The target is a pyrin domain-containing protein from Tetraodontiformes.

Target sequence: MTEQISKLLKDFLDELDDTMLREFKWYLGQHKERGSRPIQRSQLENTSRTETVDKLVQAYGAEGAVVTTVDVLYRMRLNDLATQLQNLRSTSA

Starting binder, the first template: SAREARIIILAIMILIYAEIIYLLEGRRPTERQRRALEEIERELEELHREFERAVREGERDYSGIAEKLRRIAEEADRLAEEIERDQ

This is the structural model for those sequences.
């Protein structure tokens, strides 16, 4: 479970270019759970994609990391992602 | 582009995982519904391994994986609707 989730999150971050990864990290360091921020932005400076996944899982647990990643993605407002998600769920995909 | 397809496929996998987690932990599925969610999770894991193989082999056409992913998403959505009705 944890290993499979970590691999999925790592594969996803590997596909992000440097600009998108910086945005992902910005919103991740802003993310609050129960009024506190489990990951500070300074902890994400210069982290590799693997290190970033490790911090996600350490701070939130494997399942929490998935849910948190979804929230971060929505905050990044990935217009192309929203459009292509709709296309994949329809016959016009 | 192939990279854009990979990003979207992986993002959708993450979204389906989040939906499964929500249904298992945030709702009260029946035992049958729980087993169905767990089967969807296994299908998603297998498709992720297929995706990883495709990436290693230099695949540029992800339409087959995307089609399988669409079917999994539809299954998850149908089961989610059933579970929500039962609440």

All structures here are computed, and every effect on binding is an estimate that no experiment has checked.

## Mutant 1

Binder Met13 rests on target Leu8, and binder Ile21 on target Glu63 and Val66. With M13L and I21Q, would you expect a stronger or weaker binder?

Much weaker, by prediction, so the template stays. Leu13 still reaches target Leu8, but Gln21 loses target Val66. A polar amide probably covers that valine poorly, though either change could be responsible.

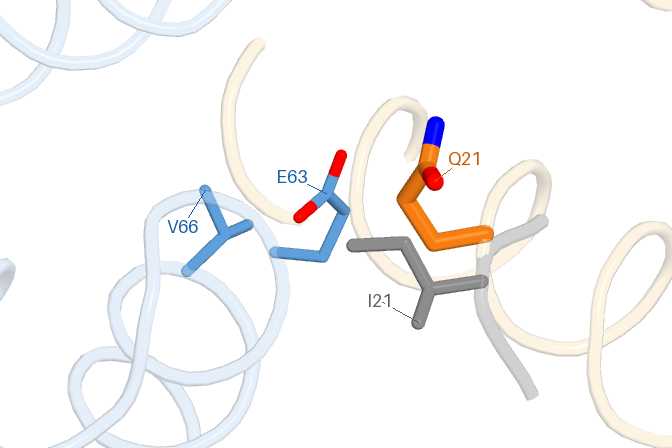
I21Q beside target Glu63 and Val66, with the old side chain gray, the new one orange and target residues blue. These views use one predicted model apiece and draw its polar contacts as dashes; the text counts only contacts that most of the models share.

## Mutant 2

Binder Leu10 lies against target Asp11 and Phe12, while binder Glu4 and Arg70 have no lasting partners. True or false: E4N, L10W and R70E would boost affinity.

False; predicted affinity stays level, and the template stands. Trp10 adds target Leu8 and Glu15, Glu70 meets target Leu85 and forms a salt bridge with Arg89, and Asn4 stays free. The extra contacts bring no evident net gain.

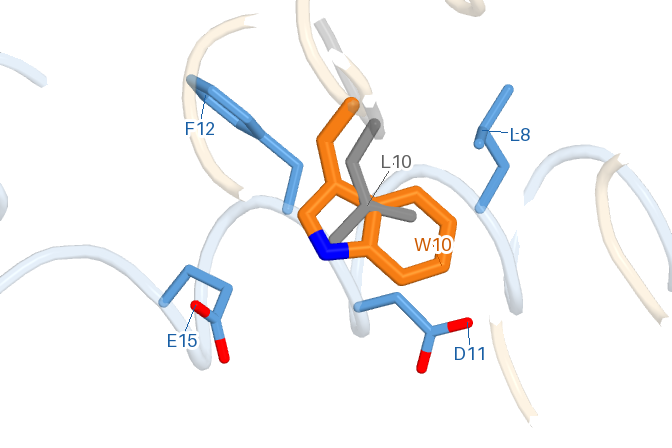
L10W with target Leu8, Asp11, Phe12 and Glu15.

## Mutant 3

Binder Arg6 and Ile7 both touch target Glu15, the arginine through a salt bridge. Claim: R6I with I7L makes a better binder. Agree or disagree?

Disagree; it is predicted to bind worse and is set aside. Leu7 adds target Phe12, while Ile6 still touches target Glu15 but cannot pair with its charge. The lost bridge is a plausible cost.

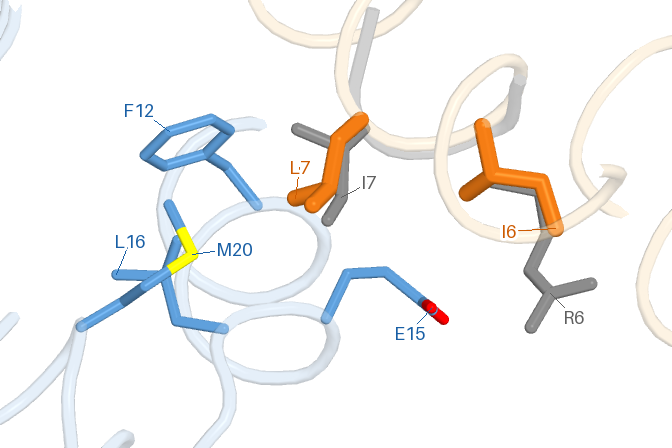
I7L and R6I near target Phe12, Glu15, Leu16 and Met20.

## Mutant 4

Binder Ile7 contacts target Glu15, and binder Glu41 grazes target Met1. Binder His48 lies against target Lys7 and Leu8 and hydrogen-bonds to Asp11. Is the I7A, E41K, H48F mutant a stronger binder?

No, it is predicted to be far weaker and is dropped. No reliable bound arrangement emerges. Alanine offers less surface and phenylalanine cannot make histidine's hydrogen bond, so several losses may combine.

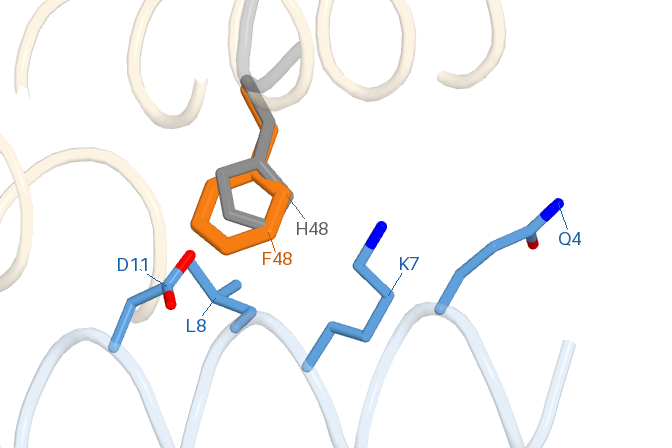
H48F laid onto the template's pose, with target Gln4, Lys7, Leu8 and Asp11.

## Mutant 5

I7L, E41L and H48E alter the same binder positions, which face target Glu15, Met1 and the Lys7, Leu8, Asp11 patch, respectively. Determine whether binding rises.

No, predicted binding falls, and the template remains. Leu7 spreads onto target Phe12, Leu16 and Met20, and Leu41 settles on target Met1. Glu48 keeps only target Leu8, and its lost hydrogen bond may contribute.

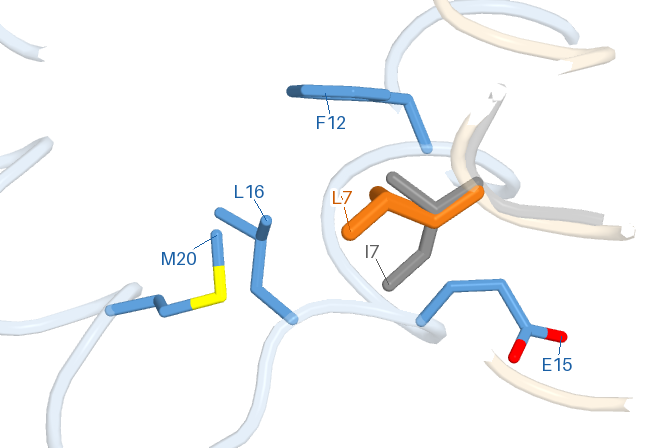
I7L among target Phe12, Glu15, Leu16 and Met20.

## Mutant 6

Binder Ile8 touches target Gln84, and binder Ile14 nestles among target Leu8, Leu9, Phe12 and Thr69. Would I8V with I14E give a stronger or weaker binder?

Far weaker in the model, with no trustworthy pose, so neither change is kept. The likelier culprit is Glu14, since burying a charge in a greasy pocket means stripping away its water.

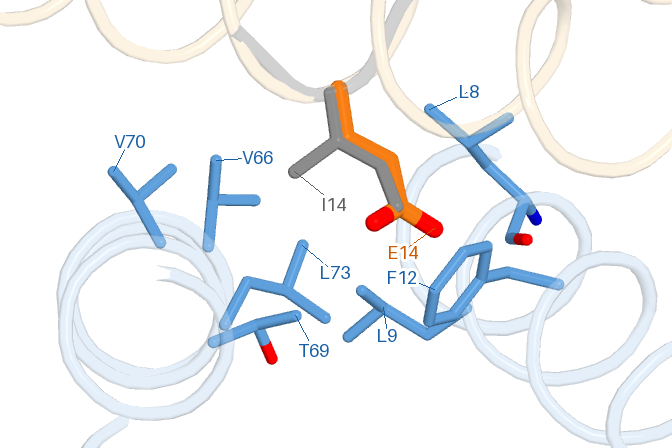
I14E laid onto the template's pose, amid target Leu8, Leu9, Phe12, Val66, Thr69, Val70 and Leu73.

## Mutant 7

Binder Arg3 hydrogen-bonds to the backbone of target Glu15, and binder Leu15 contacts target Val70 and Leu85. Binder Glu52 bridges to target Lys7 but lies near the like-charged Asp11. True or false: R3Q, L15S and E52M would raise affinity.

False; computed affinity holds level, leaving the template in place. Gln3 keeps the backbone bond, and Ser15 only brushes target Val70 and Arg89. Met52 touches target Asp11, shedding an attraction and a repulsion that may cancel.

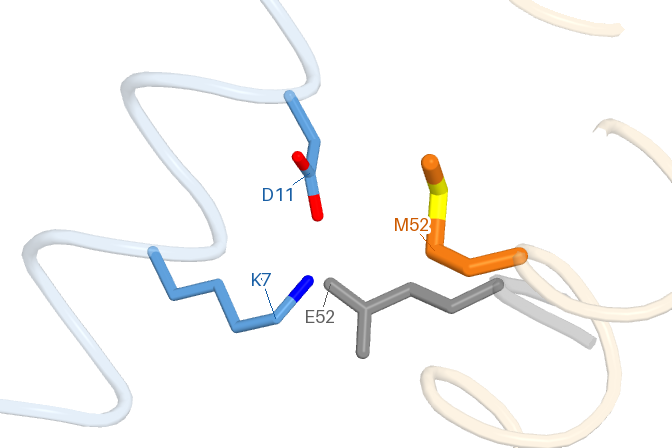
E52M beside target Lys7 and Asp11.

## Mutant 8

Binder Leu10 and Ile14 flank target Phe12, while binder Ala66 has no regular partner. Claim: L10E, I14R and A66P improve on the template. Agree or disagree?

Disagree; predicted binding is far worse, no dependable pose is found, and the mutant is discarded. Two charges replace nonpolar packing, and proline may disrupt the binder's third helix. Any of these could matter.

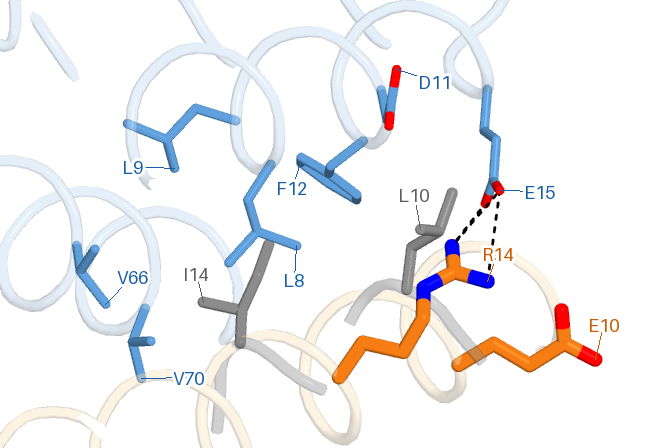
I14R and L10E with target Leu8, Leu9, Asp11, Phe12, Glu15, Val66 and Val70.

## Mutant 9

Binder Leu10 covers target Asp11 and Phe12, whereas binder Arg70 and Ala73 lack consistent contacts. Is the L10Q, R70W, A73H mutant a stronger binder?

No, the model makes it weaker, and the template holds. Gln10 touches target Leu8 and Phe12 and bonds to the Asp11 backbone. Trp70 reaches target Leu85, Gln86 and Arg89, while His73 stays free. Binder His48 loses target Lys7 and its bond to Asp11, which may offset those gains.

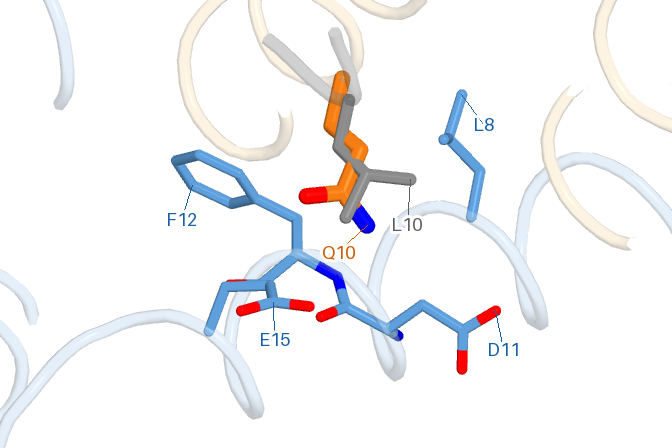
L10Q near target Leu8, Asp11, Phe12 and Glu15.

## Mutant 10

Binder Ile14 fills the pocket by target Phe12, and binder His48 and Glu52 both engage target Lys7 and Asp11. Determine whether binding rises after I14K, H48F and E52N.

No, it falls steeply in the prediction, with no credible pose, and nothing is retained. Glutamate, arginine and lysine at binder position 14 have each accompanied this result, suggesting that the pocket rejects either charge, though none was tested alone.

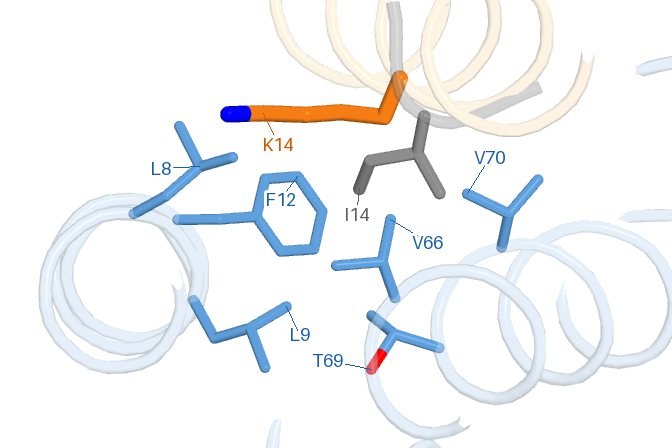
I14K amid target Leu8, Leu9, Phe12, Val66, Thr69 and Val70.

## Mutant 11

Binder Arg6 pairs with target Glu15, binder Glu45 touches target Gln4, and binder His48 bonds to target Asp11. With R6K, E45D and H48F, is the expected binding stronger or weaker?

Weaker, by prediction, so the template continues. Lys6 preserves the salt bridge, and Asp45 hydrogen-bonds through its backbone to target Gln4. Phe48 covers target Gln4, Lys7, Leu8 and Asp11, but perhaps that does not repay the missing histidine bond.

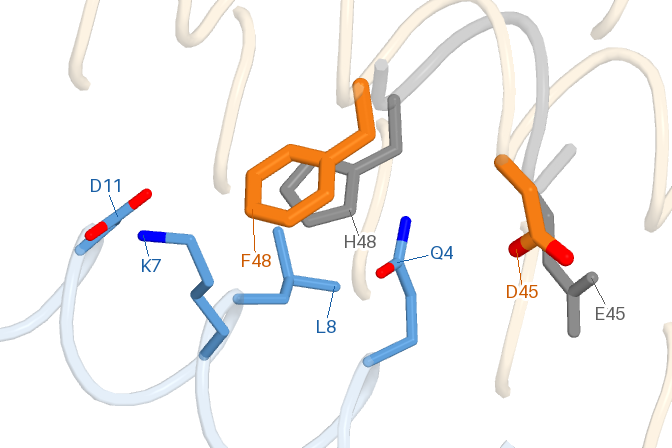
H48F and E45D with target Gln4, Lys7, Leu8 and Asp11.

## Mutant 12

Binder Ile7 meets target Glu15, binder His48 meets target Lys7, Leu8 and Asp11, and binder Arg70 has no fixed partner. True or false: I7L, H48E and R70M would boost affinity.

False; predicted affinity is about the same, and the template is kept. Leu7 adds target Phe12, Leu16 and Met20, Glu48 bonds to target Gln4, and Met70 lies on target Leu85, Gln86 and Arg89. Mutant 5 shares I7L and H48E, so their effect seems to depend on the accompanying change.

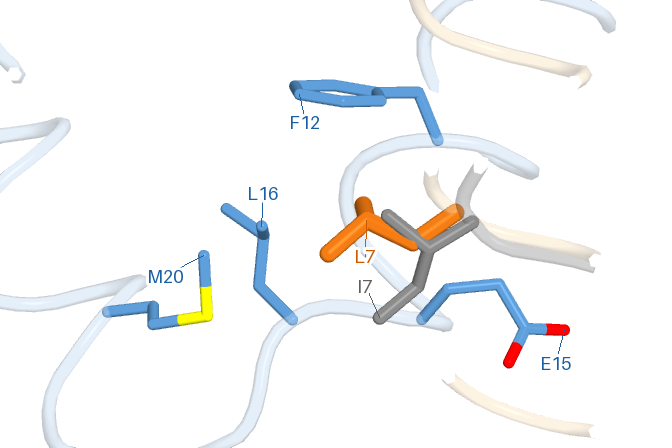
I7L against target Phe12, Glu15, Leu16 and Met20.

## Mutant 13

Binder Arg3 bonds to the target's Glu15 backbone, binder Ile8 touches target Gln84, and binder His48 spans target Lys7, Leu8 and Asp11. Claim: R3Y, I8T and H48V make a better binder. Agree or disagree?

Disagree; it binds worse in the model and is passed over. Tyr3 retains the backbone bond, and Thr8 bonds to target Gln84 and reaches Leu88. Val48 keeps only target Leu8, so its short reach may be the cost.

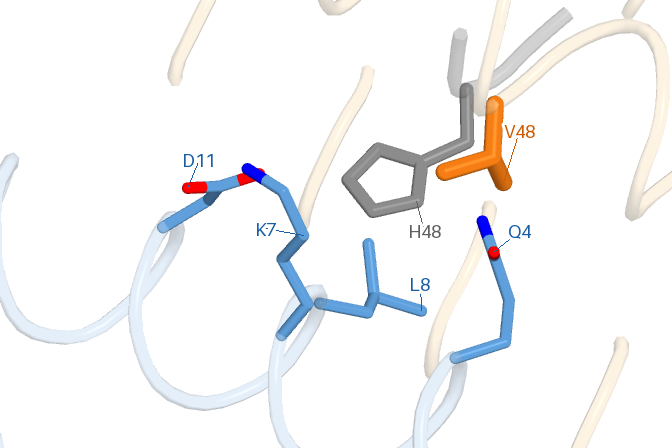
H48V facing target Gln4, Lys7, Leu8 and Asp11.

## Mutant 14

Binder Met13 sits on target Leu8, binder Ala18 skims target Val66 and Val70, and binder Arg70 holds no steady contact. Is the M13R, A18V, R70V mutant a stronger binder?

No, it is predicted to be much weaker, with no convincing pose, and is abandoned. Arg13 would bring charge to a leucine, and the branched Val18 may crowd the target's valines.

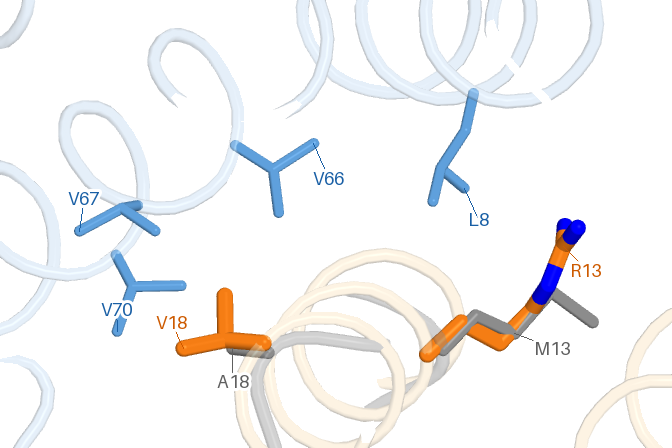
A18V and M13R near target Leu8, Val66, Val67 and Val70.

## Mutant 15

Binder Arg6 bridges to target Glu15, and binder Leu10 touches target Asp11 and Phe12. Determine whether binding rises after R6L and L10F.

No, computed binding drops sharply, and the template stays. Phe10 adds target Leu8 and Glu15. Leu6 loses the bridge, although binder Arg3 forms one instead, and binder Ile14 slips off target Leu9. The larger Trp10 was tolerated in mutant 2, so suspicion leans toward losing Arg6.

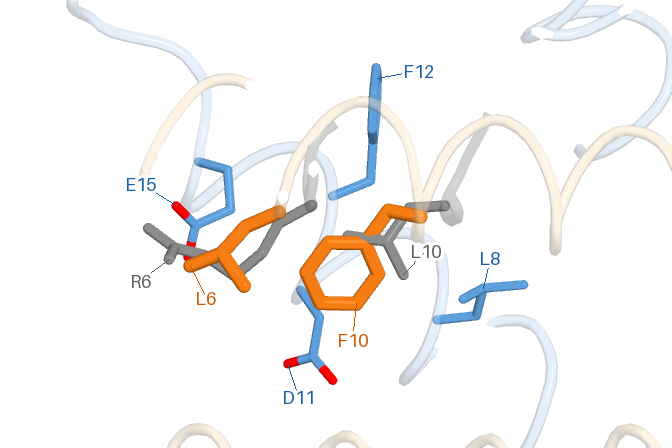
L10F and R6L with target Leu8, Asp11, Phe12 and Glu15.

## Mutant 16

Binder Ala18 lightly touches target Val66 and Val70, and binder Glu52 sits by target Lys7 and Asp11. Would A18M with E52Q give a stronger or weaker binder?

Much weaker, as modeled, so both are left behind. Met18 contacts target Val66, and Gln52 bonds to target Asp11. Binder Ile14 loses target Leu9 and Thr69, and binder Ile21 loses target Val66. As with Val18, extra bulk may prop the helix away from the target.

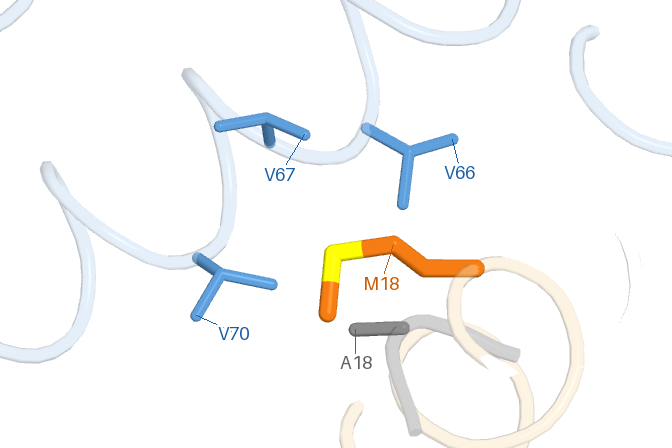
A18M beside target Val66, Val67 and Val70.

## Mutant 17

Binder Leu15 rests on target Val70 and Leu85, and binder Glu25 lies near the like-charged target Glu63. True or false: L15Q and E25K would raise affinity.

True, predicted affinity goes up, and this mutant becomes the template. Gln15 keeps target Val70, Lys25 just brushes target Glu63, and binder Ala18 gains target Val67. Relief of charge repulsion is a likely reason, although the two changes are not separated.

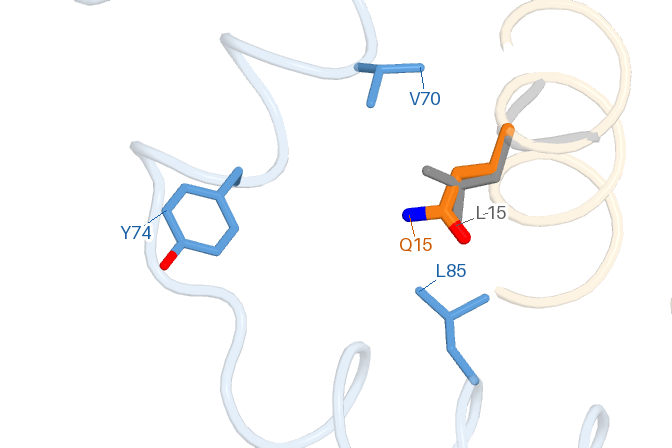
L15Q with target Val70, Tyr74 and Leu85.

## Mutant 18

In the new template, binder Ile8 touches target Gln84 and Leu88, binder Tyr17 touches target Leu8, and binder Asp77 forms a salt bridge with target Arg89. Claim: I8R, Y17L and D77S make a better binder. Agree or disagree?

Agree, it is predicted to bind better, and all three are kept. Arg8 lies along target Asn87 and Leu88, Leu17 moves to target Val66, and Ser77 gives up the bridge. Binder Ile12 gains target Gln84, while binder Gln15 reaches target Asn79 and bonds to the Leu78 backbone. The first helix may be seated better, but no single change can take the credit.

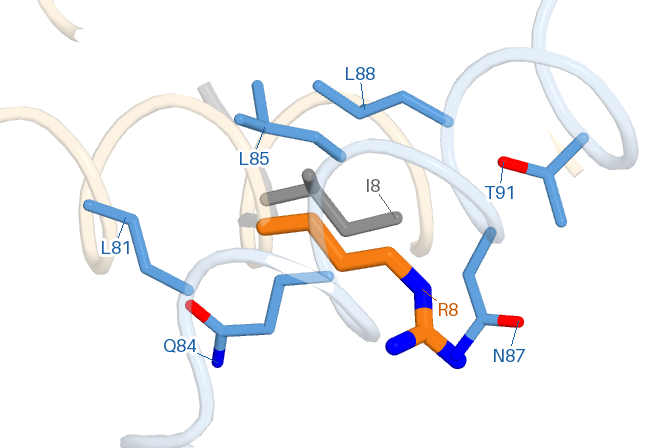
I8R among target Leu81, Gln84, Leu85, Asn87, Leu88 and Thr91.

## The resulting design

Mutant 18 is the best overall. It carries I8R, L15Q, Y17L, E25K and D77S, and is predicted to bind far better than the start.

Final sequence: SAREARIRILAIMIQILAEIIYLLKGRRPTERQRRALEEIERELEELHREFERAVREGERDYSGIAEKLRRIAEEASRLAEEIERDQ

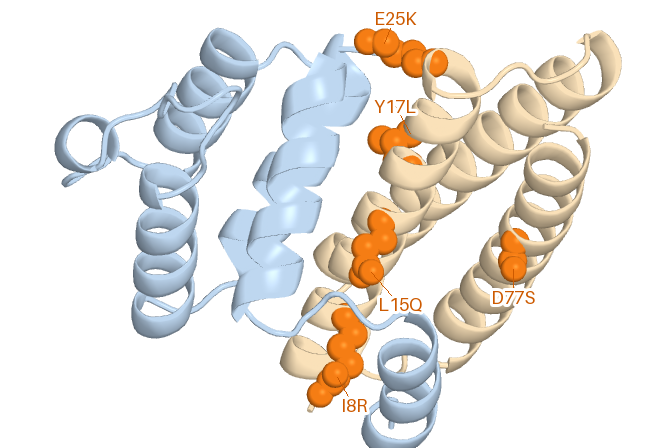
The whole final complex, with the target pale blue, the binder pale orange and side chains that differ from the start as orange spheres.

## What this target wants

The predictions favor a nonpolar core on the binder's first helix. Ile14 fills the pocket of target Leu8, Leu9, Phe12 and Thr69, flanked by binder Leu10 and Met13. Binder Leu17 and Ile21 cover target Val66, binder Ile12 covers target Leu81, Leu85 and Leu88, and binder position 18 appears to need something as small as alanine.

Around that core, they favor polar partners: binder Arg6 for target Glu15, binder Lys25 for target Glu63, with which it forms a salt bridge in the final model, and binder His48 for target Asp11, though that histidine is not indispensable. Long polar side chains fit at binder positions 8 and 15.

They argue against charge at binder position 14, bulk at 18 and nonpolar replacements for Arg6. Extra contacts alone, such as those from position 70, bring no predicted gain. Because every mutant combines changes, each of these preferences remains an inference.